# Editing a minibinder against a Bacillales tail terminator

The target is a tail terminator protein from Bacillales, with the sequence: MDRELAVLIELVNEAYPELATVVNVDDWMAQRFQPPIAFLLTQGVREEGRSLTSYQVVSEAAIVLHYPKVDGIYQPLSVEPLRELLRQRQFSYQGKTSGLSIEIDSSTLRIWRDKKDRTEIAFQFTYNVAVQRAATNKISEFDVEGVRS

The starting design is a 76-residue minibinder, with the sequence: GKIVNLEFRIRMKKEDSGEIKNLYIPIPDVDVESPSALSEVLMYVMKRVNEVFPKIENQEEIRERIREVIKRLLNQ

Modelled complex:
Amino acid sequence: MDRELAVLIELVNEAYPELATVVNVDDWMAQRFQPPIAFLLTQGVREEGRSLTSYQVVSEAAIVLHYPKVDGIYQPLSVEPLRELLRQRQFSYQGKTSGLSIEIDSSTLRIWRDKKDRTEIAFQFTYNVAVQRAATNKISEFDVEGVRS
Amino acid sequence: GKIVNLEFRIRMKKEDSGEIKNLYIPIPDVDVESPSALSEVLMYVMKRVNEVFPKIENQEEIRERIREVIKRLLNQ
């Protein structure tokens, strides 16, 4: 499990101690989960050199809180435990298990509650890597085509 | 909302080795009227891309090109 996802799981578990997490993207897309759950995803945005011994990673997080149903009625999950935790930690978070310390960019925090069955949360975060740069891949040819149906 | 299916076909060639990867990424049940649709689809597509090529040096360029395609599909 990568360290970004691990620290996101720790953050969400601290904000919502009794909420199960789903991290398998294929299971989430196929709706193979039982609410209430939180679906968690991270994705790198960019990496920037800082020194000979360090670089900064900018990544994006998504948290989807899927509401439980009781007698056919969705029971919304509040975002306030997460908001309160982030404010308490001044938008910084250190994962105890992952060992990763992240800085959350509060200006990128977005919350959508326009669905009856879920809340969607996104933000960007950063952390420094104080080791040799990982091997990278440069893509010389890139083609993307999309179809909507 | 309006629910659609999106499909992406992505071809990438690695500069140093010439290695070519082809990806097929289906994303069902996208609500094109959702304000979060662009970011969610982009994050998912980029996750699948990085499973094939981790640590892409020109990641931001690729991300922006994919974002453009998603925008067009969501605005059809």

The site has two parts. One is the target's extended C-terminal segment, roughly Asn137 to Ser149. The binder's first strand pairs with it through backbone hydrogen bonds, while side chains from that strand and the second helix gather around target Ile139, Phe142 and Val144. The other part lies on the body of the target, where the binder's first helix meets a sheet bearing Leu41 and Glu120 and a helix bearing Val25 and Met29.

All structures and binding outcomes described here come from computation, not from measurement. Each variant is compared with the baseline, the best design up to that point.

## Leu73→Pro

The edit under evaluation is Leu73→Pro, in the binder's second helix, and the variant is predicted to bind about as tightly as the baseline. Leucine rests against target Gly146 and Val147, and its backbone hydrogen-bonds to Arg148. Proline gives up the Val147 contact but keeps the others. It usually disturbs a helix, but so near the end of the chain there may be little to disturb. The baseline keeps Leu73.

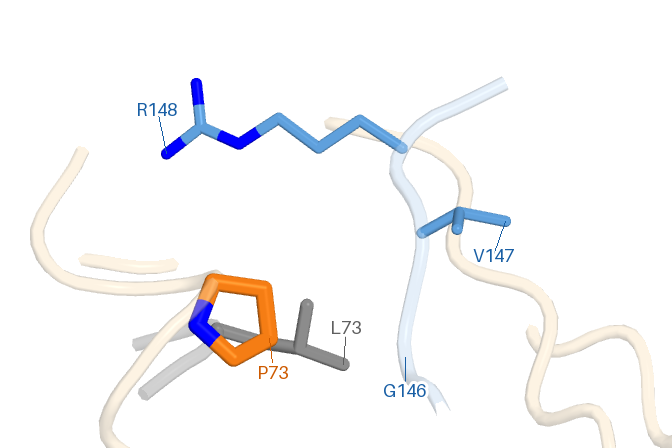
Leu73→Pro, with the old side chain in gray, the new one in orange, and target Gly146, Val147 and Arg148 in blue. In every panel, a dashed line is a polar contact in that particular model; the text counts only contacts that most of the models share.

## Ile62→Ala

Computed against the baseline, Ile62→Ala is negative for binding. From the second helix, isoleucine reaches target Ile139 and Phe142. The variant yields no reliable model of the complex, so its contacts are unknown. A reasonable inference is that alanine's methyl group is too small to fill the space beside these hydrophobic residues. Ile62 stays.

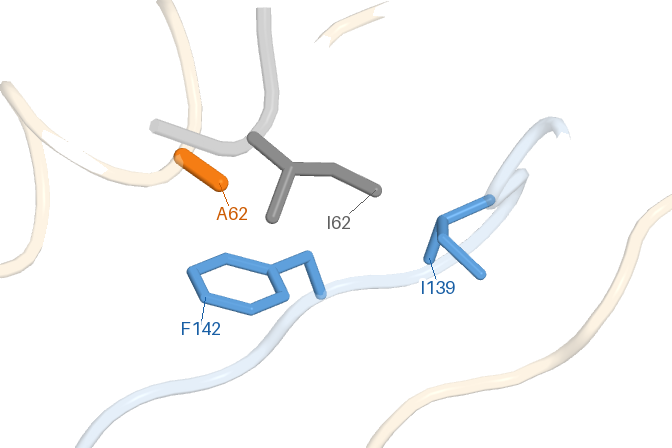
Ile62→Ala beside target Ile139 and Phe142.

## Lys55→Tyr

Benchmarked against the baseline, the Lys55→Tyr variant ranks far higher for predicted binding. In this binder loop, lysine forms a salt bridge with target Glu47 and a backbone hydrogen bond with Asn137. Tyrosine keeps the backbone bond and trades the salt bridge for broad contact with target Gly44, Val45, Arg46, Glu47, Val57 and Ala134.

A flat, rigid ring probably covers this surface better than a flexible charged chain. The pose also adjusts, with the binder's first helix gaining contact with target Trp28 and losing some with Trp112. Tyr55 is carried forward.

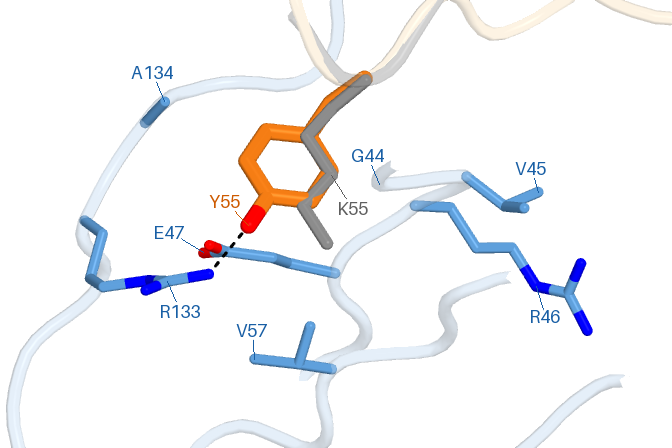
Lys55→Tyr, with the old binder laid onto the new pose, near target Gly44 to Glu47, Val57, Arg133 and Ala134.

## Ile10→Val

With Ile10→Val, in the first strand, the design is predicted to be a far looser binder than the baseline. Both side chains touch target Phe142 and Val144, and elsewhere binder Tyr55 loses contact with target Ala134. These small differences do not account for so large an effect. Valine is shorter by one carbon, which may loosen a close fit even though its neighbours are unchanged. Ile10 is retained.

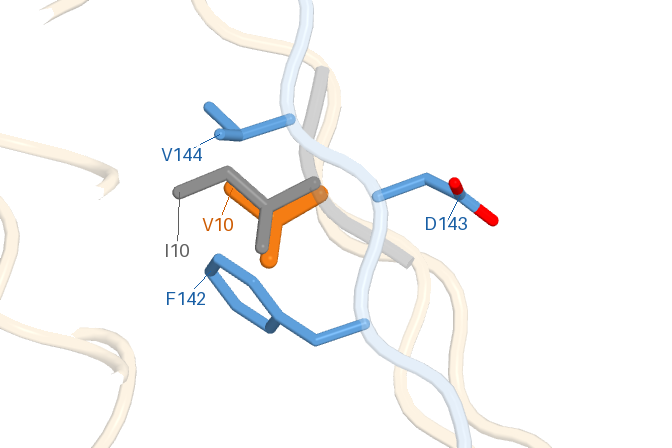
Ile10→Val beside target Phe142, Asp143 and Val144.

## Ser36→His

The computed outcome of Ser36→His is negative for binding relative to the baseline. At the start of the first helix, serine lies against target Lys115 and hydrogen-bonds to Arg118. Histidine instead meets target Arg110 and Trp112. The bulkier ring apparently cannot reproduce serine's short polar link, and its new contacts seem not to repay the loss. Ser36 stays.

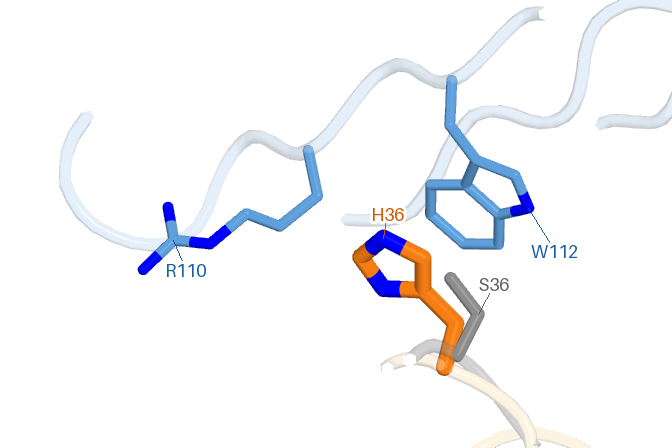
Ser36→His, with the old binder laid onto the new pose, near target Arg110 and Trp112.

## Ile10→Tyr

Set against the baseline, the Ile10→Tyr variant ranks far lower for predicted binding. Tyrosine still meets target Phe142 and Val144, while binder Tyr55 loses its contact with target Glu47. Again the contacts explain little. Since a smaller and a larger side chain both fare badly, position 10 appears to depend on isoleucine's particular shape, and the edit is dropped.

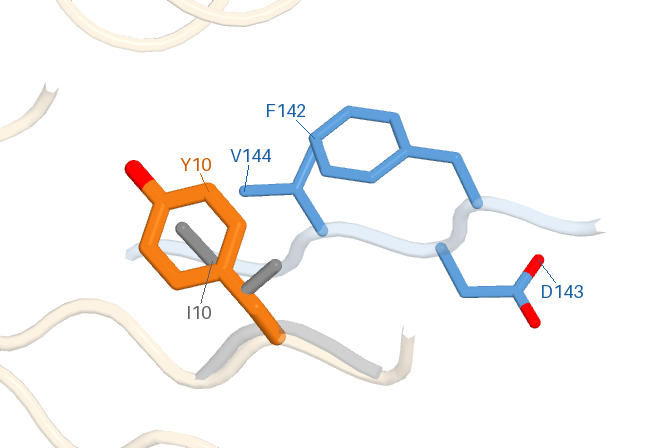
Ile10→Tyr beside target Phe142, Asp143 and Val144.

## Ser36→Asn

Here the edit is Ser36→Asn, and the result is expected to bind more loosely than the baseline. Asparagine only grazes target Trp112 and Glu120, losing serine's contact with Lys115 and its hydrogen bond to Arg118. Polarity alone seems insufficient: a hydrogen bond needs suitable distance and direction, and the longer amide places its polar atoms differently. The baseline is unchanged.

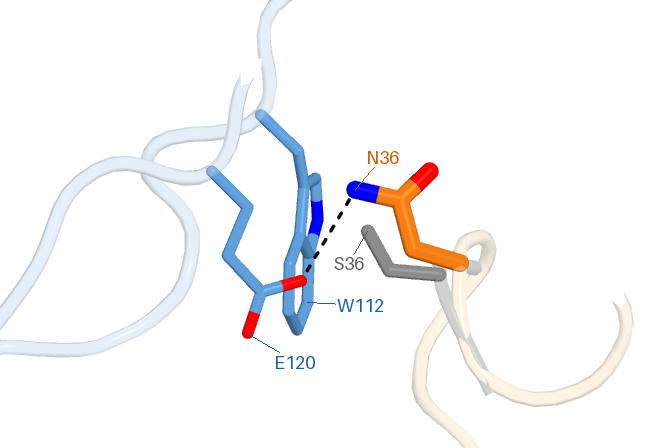
Ser36→Asn, with the old binder laid onto the new pose, near target Trp112 and Glu120.

## Lys47→Tyr

Computed against the baseline, Lys47→Tyr is positive for binding. Lysine, in the first helix, leans on target Leu41. Tyrosine keeps that contact and also reaches Val25, while nearby binder Met43 gains contacts with target Phe39 and Ala62. This patch is hydrophobic, so an aromatic ring plausibly suits it better than a chain ending in a charge. Tyr47 joins Tyr55 in the baseline.

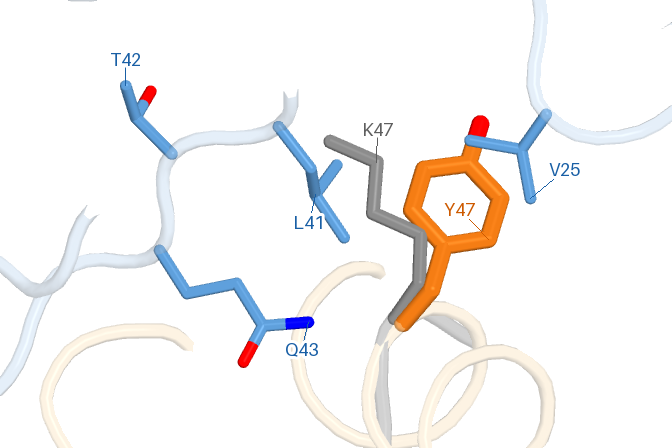
Lys47→Tyr beside target Val25, Leu41, Thr42 and Gln43.

## Tyr55→Gln

Benchmarked against the baseline, the Tyr55→Gln variant ranks far lower for modelled binding. Tyrosine covers target Gly44, Val45, Arg46, Val57 and Ala134. Glutamine merely brushes target Glu47, Ala134, Ala135 and Asn137, and the backbone hydrogen bond to Asn137 disappears. This suggests that the ring both supplies contact area and helps seat the loop. Tyr55 is kept.

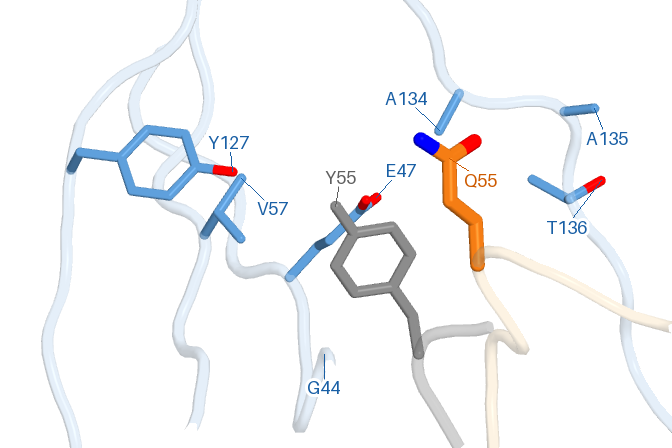
Tyr55→Gln among target Gly44, Glu47, Val57, Tyr127 and Ala134 to Thr136.

## Leu73→His

With Leu73→His, the design is predicted to bind far more loosely than the baseline. Histidine keeps leucine's contact with target Gly146 and the backbone bond to Arg148, adds a hydrogen bond to the Gly146 backbone, and loses Val147. Proline also lost Val147 without a penalty, so that is unlikely to be the cause.

More telling may be a shift along the binder's first strand, where Val4 parts from target Arg148 and Ile10 from target Phe142. A bulky polar ring may unsettle the surrounding fit by more than its new hydrogen bond is worth. Leu73 stays.

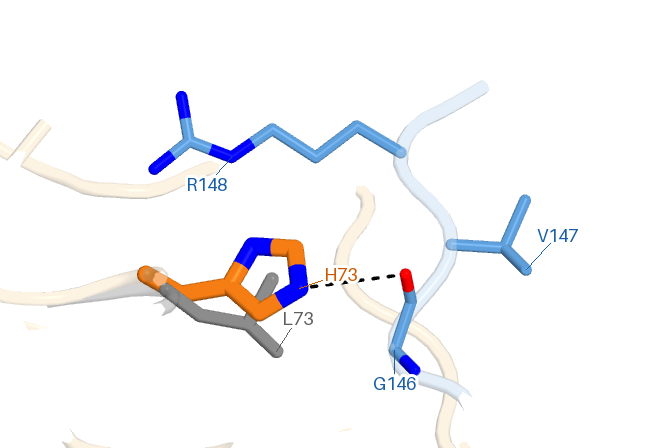
Leu73→His beside target Gly146, Val147 and Arg148.

## Phe8→His

The computed outcome of Phe8→His is strongly negative for binding relative to the baseline. This first-strand phenylalanine has only glancing contact with target Val144, Glu145 and Gly146, and histidine is similarly detached. Yet binder Asn5 loses its backbone pairing with target Ser149, and binder Val4 and Val32 lose contact with target Arg148. Phenylalanine may support the binder's own core and so hold the strand in place, which would make it important despite its slight contact. It is retained.

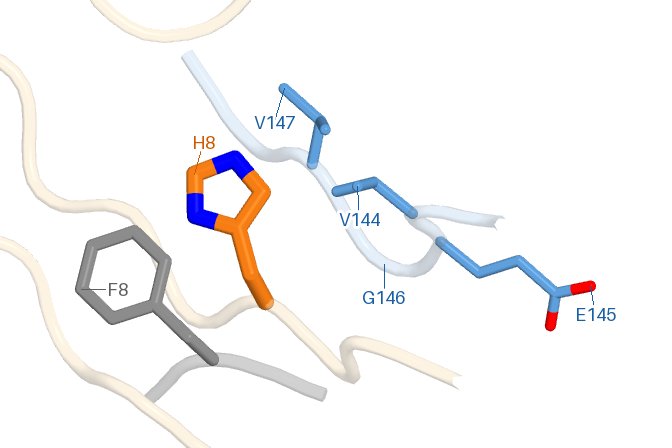
Phe8→His alongside target Val144 to Val147.

## Ser36→Glu

Compared with the baseline, the Ser36→Glu variant ranks far lower for predicted binding. Glutamate touches target Lys115, but loses serine's hydrogen bond to Arg118 and brings a negative charge close to Asp117. Along the same helix, binder Ser39 loses its hydrogen bond to target Glu120, and binder Met43 loses target Phe39 and Ala62.

Histidine, asparagine and glutamate all forfeit the Arg118 bond, and charge repulsion may explain why glutamate costs the most. Ser36 remains.

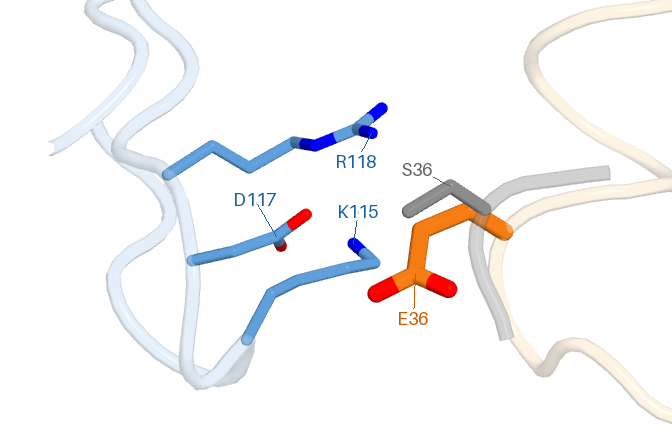
Ser36→Glu near target Lys115, Asp117 and Arg118.

## Phe53→Tyr

The edit under evaluation is Phe53→Tyr, and the variant is predicted to bind more tightly than the baseline. Both rings lie against target Asn137 and Ile139. In the same loop, binder Tyr55 gains a further backbone hydrogen bond to target Asn137. The added hydroxyl has no evident bonding partner on the target, so the benefit may be indirect, arising from a small adjustment of the loop. Tyr53 is carried forward.

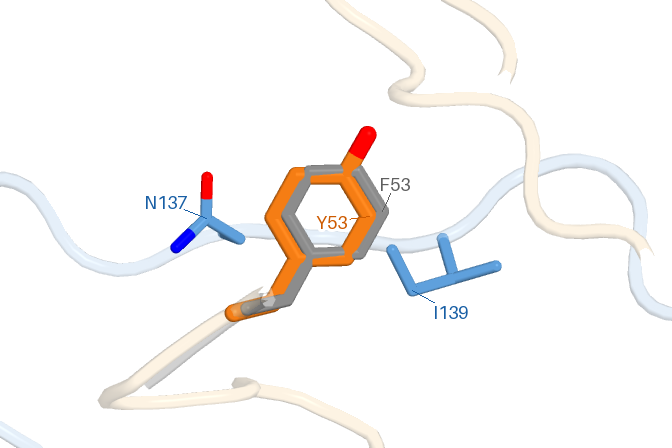
Phe53→Tyr beside target Asn137 and Ile139.

## Tyr55→Val

Computed against the baseline, Tyr55→Val is strongly negative for binding. Tyrosine now spans target Gly44 to Glu47, Val57, Ala134 and Thr136, and hydrogen-bonds to Arg133. Valine preserves the backbone bonds to target Asn137 but otherwise reaches only Arg46 and Thr136. Backbone anchoring and a small hydrophobic group thus seem unable to replace the ring's coverage, which lysine and glutamine also lack. Tyr55 stays.

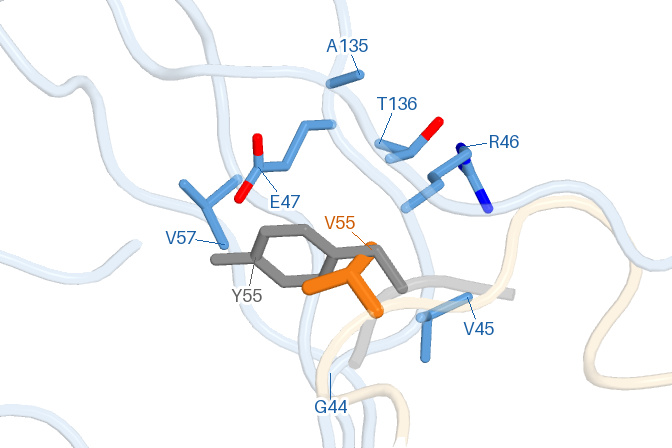
Tyr55→Val among target Gly44 to Glu47, Val57, Ala135 and Thr136.

## Glu40→Asp

Benchmarked against the baseline, the Glu40→Asp variant ranks higher for predicted binding. In the first helix, glutamate touches target Trp28 and forms a salt bridge with Arg118. Aspartate keeps both and adds target Met29, which binder Ile27 now reaches too.

There are apparent costs: aspartate lies near the like charge of target Glu120, and binder Ser39 loses its hydrogen bond to that residue. The shorter side chain may allow a closer fit against the target helix that outweighs them. Asp40 enters the baseline.

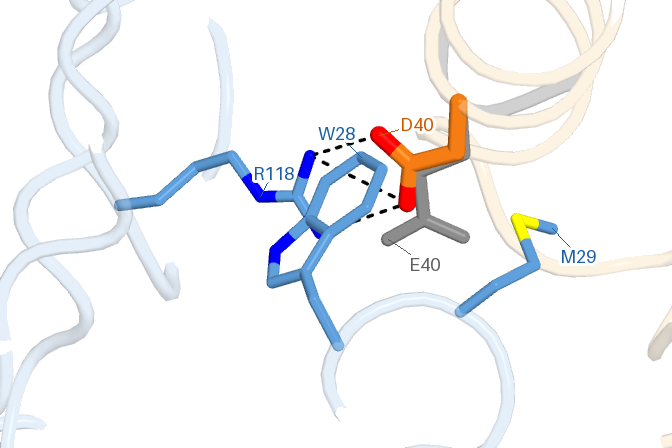
Glu40→Asp beside target Trp28, Met29 and Arg118.

## Arg9→Trp

With Arg9→Trp, the design is expected to bind about as tightly as the baseline. This first-strand position pairs with target Glu145 through its backbone, whichever side chain it carries. Tryptophan adds contact with target Val147, as does binder Glu7, without a clear benefit. The backbone probably does the useful work here, and Arg9 is kept.

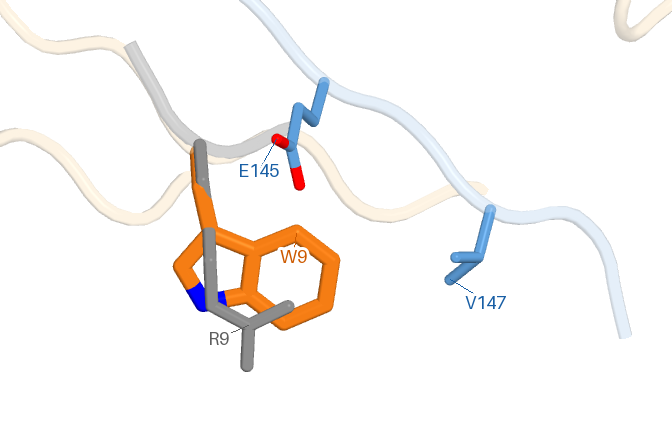
Arg9→Trp beside target Glu145 and Val147.

## Asn50→His

The computed outcome of Asn50→His is flat for binding relative to the baseline. Asparagine, in the first helix, only skims target Gln43. Histidine settles against it and hydrogen-bonds to the backbone of target Gly44. The added contacts bring no clear gain, perhaps because polar groups must give up bonds to water to make them. Asn50 stays.

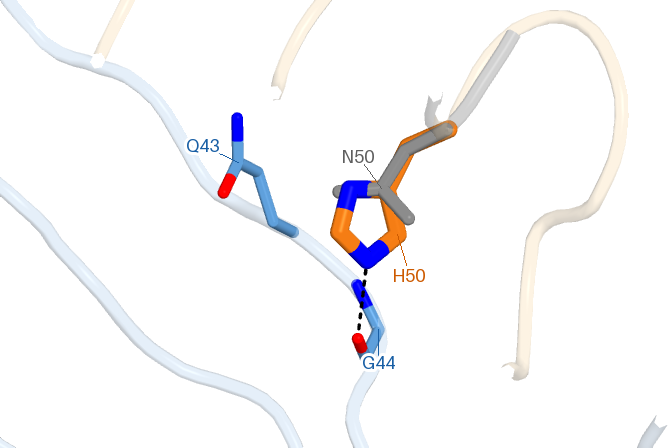
Asn50→His beside target Gln43 and Gly44.

## The final design

The best design carries Glu40→Asp, Lys47→Tyr, Phe53→Tyr and Lys55→Tyr. It ranks far above the starting design for predicted binding, and its interface is modelled with confidence.

Its sequence is: GKIVNLEFRIRMKKEDSGEIKNLYIPIPDVDVESPSALSDVLMYVMYRVNEVYPYIENQEEIRERIREVIKRLLNQ

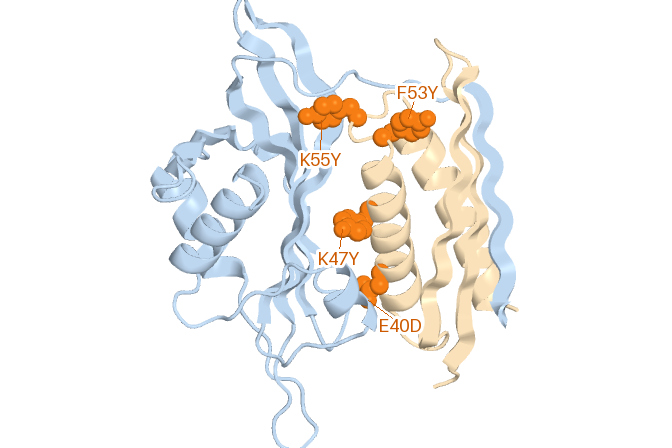
The final complex, with the target in pale blue, the binder in pale orange, and the side chains that differ from the start as orange spheres.

## What this target wants from a binder

Along the target's C-terminal segment, the predictions favor a paired strand backed by closely fitted hydrophobic side chains. Binder Ile10 and Ile62 supply that fit around target Ile139, Phe142 and Val144, with binder Phe8 probably supporting it from behind. Binder position 73 accepts leucine or proline.

In the binder's loop, they favor tyrosine at position 55, the source of the largest gain, where it spans the target's sheet and the start of its C-terminal segment. Tyrosine is also preferred to phenylalanine at position 53. On the binder's first helix, they favor Tyr47 against target Val25 and Leu41, and the short polar side chains Ser36 and Asp40 directed at target Arg118.

The predictions argue against shrinking binder Ile62, resizing Ile10, replacing the Tyr55 ring, putting histidine at position 8 or 73, or enlarging Ser36, especially with a negative charge near target Asp117. Extra contacts at binder positions 9 and 50 make little difference. Overall, the predictions favor aromatic coverage where the target offers a broad or hydrophobic surface, and preserved side-chain shape where the fit appears already close.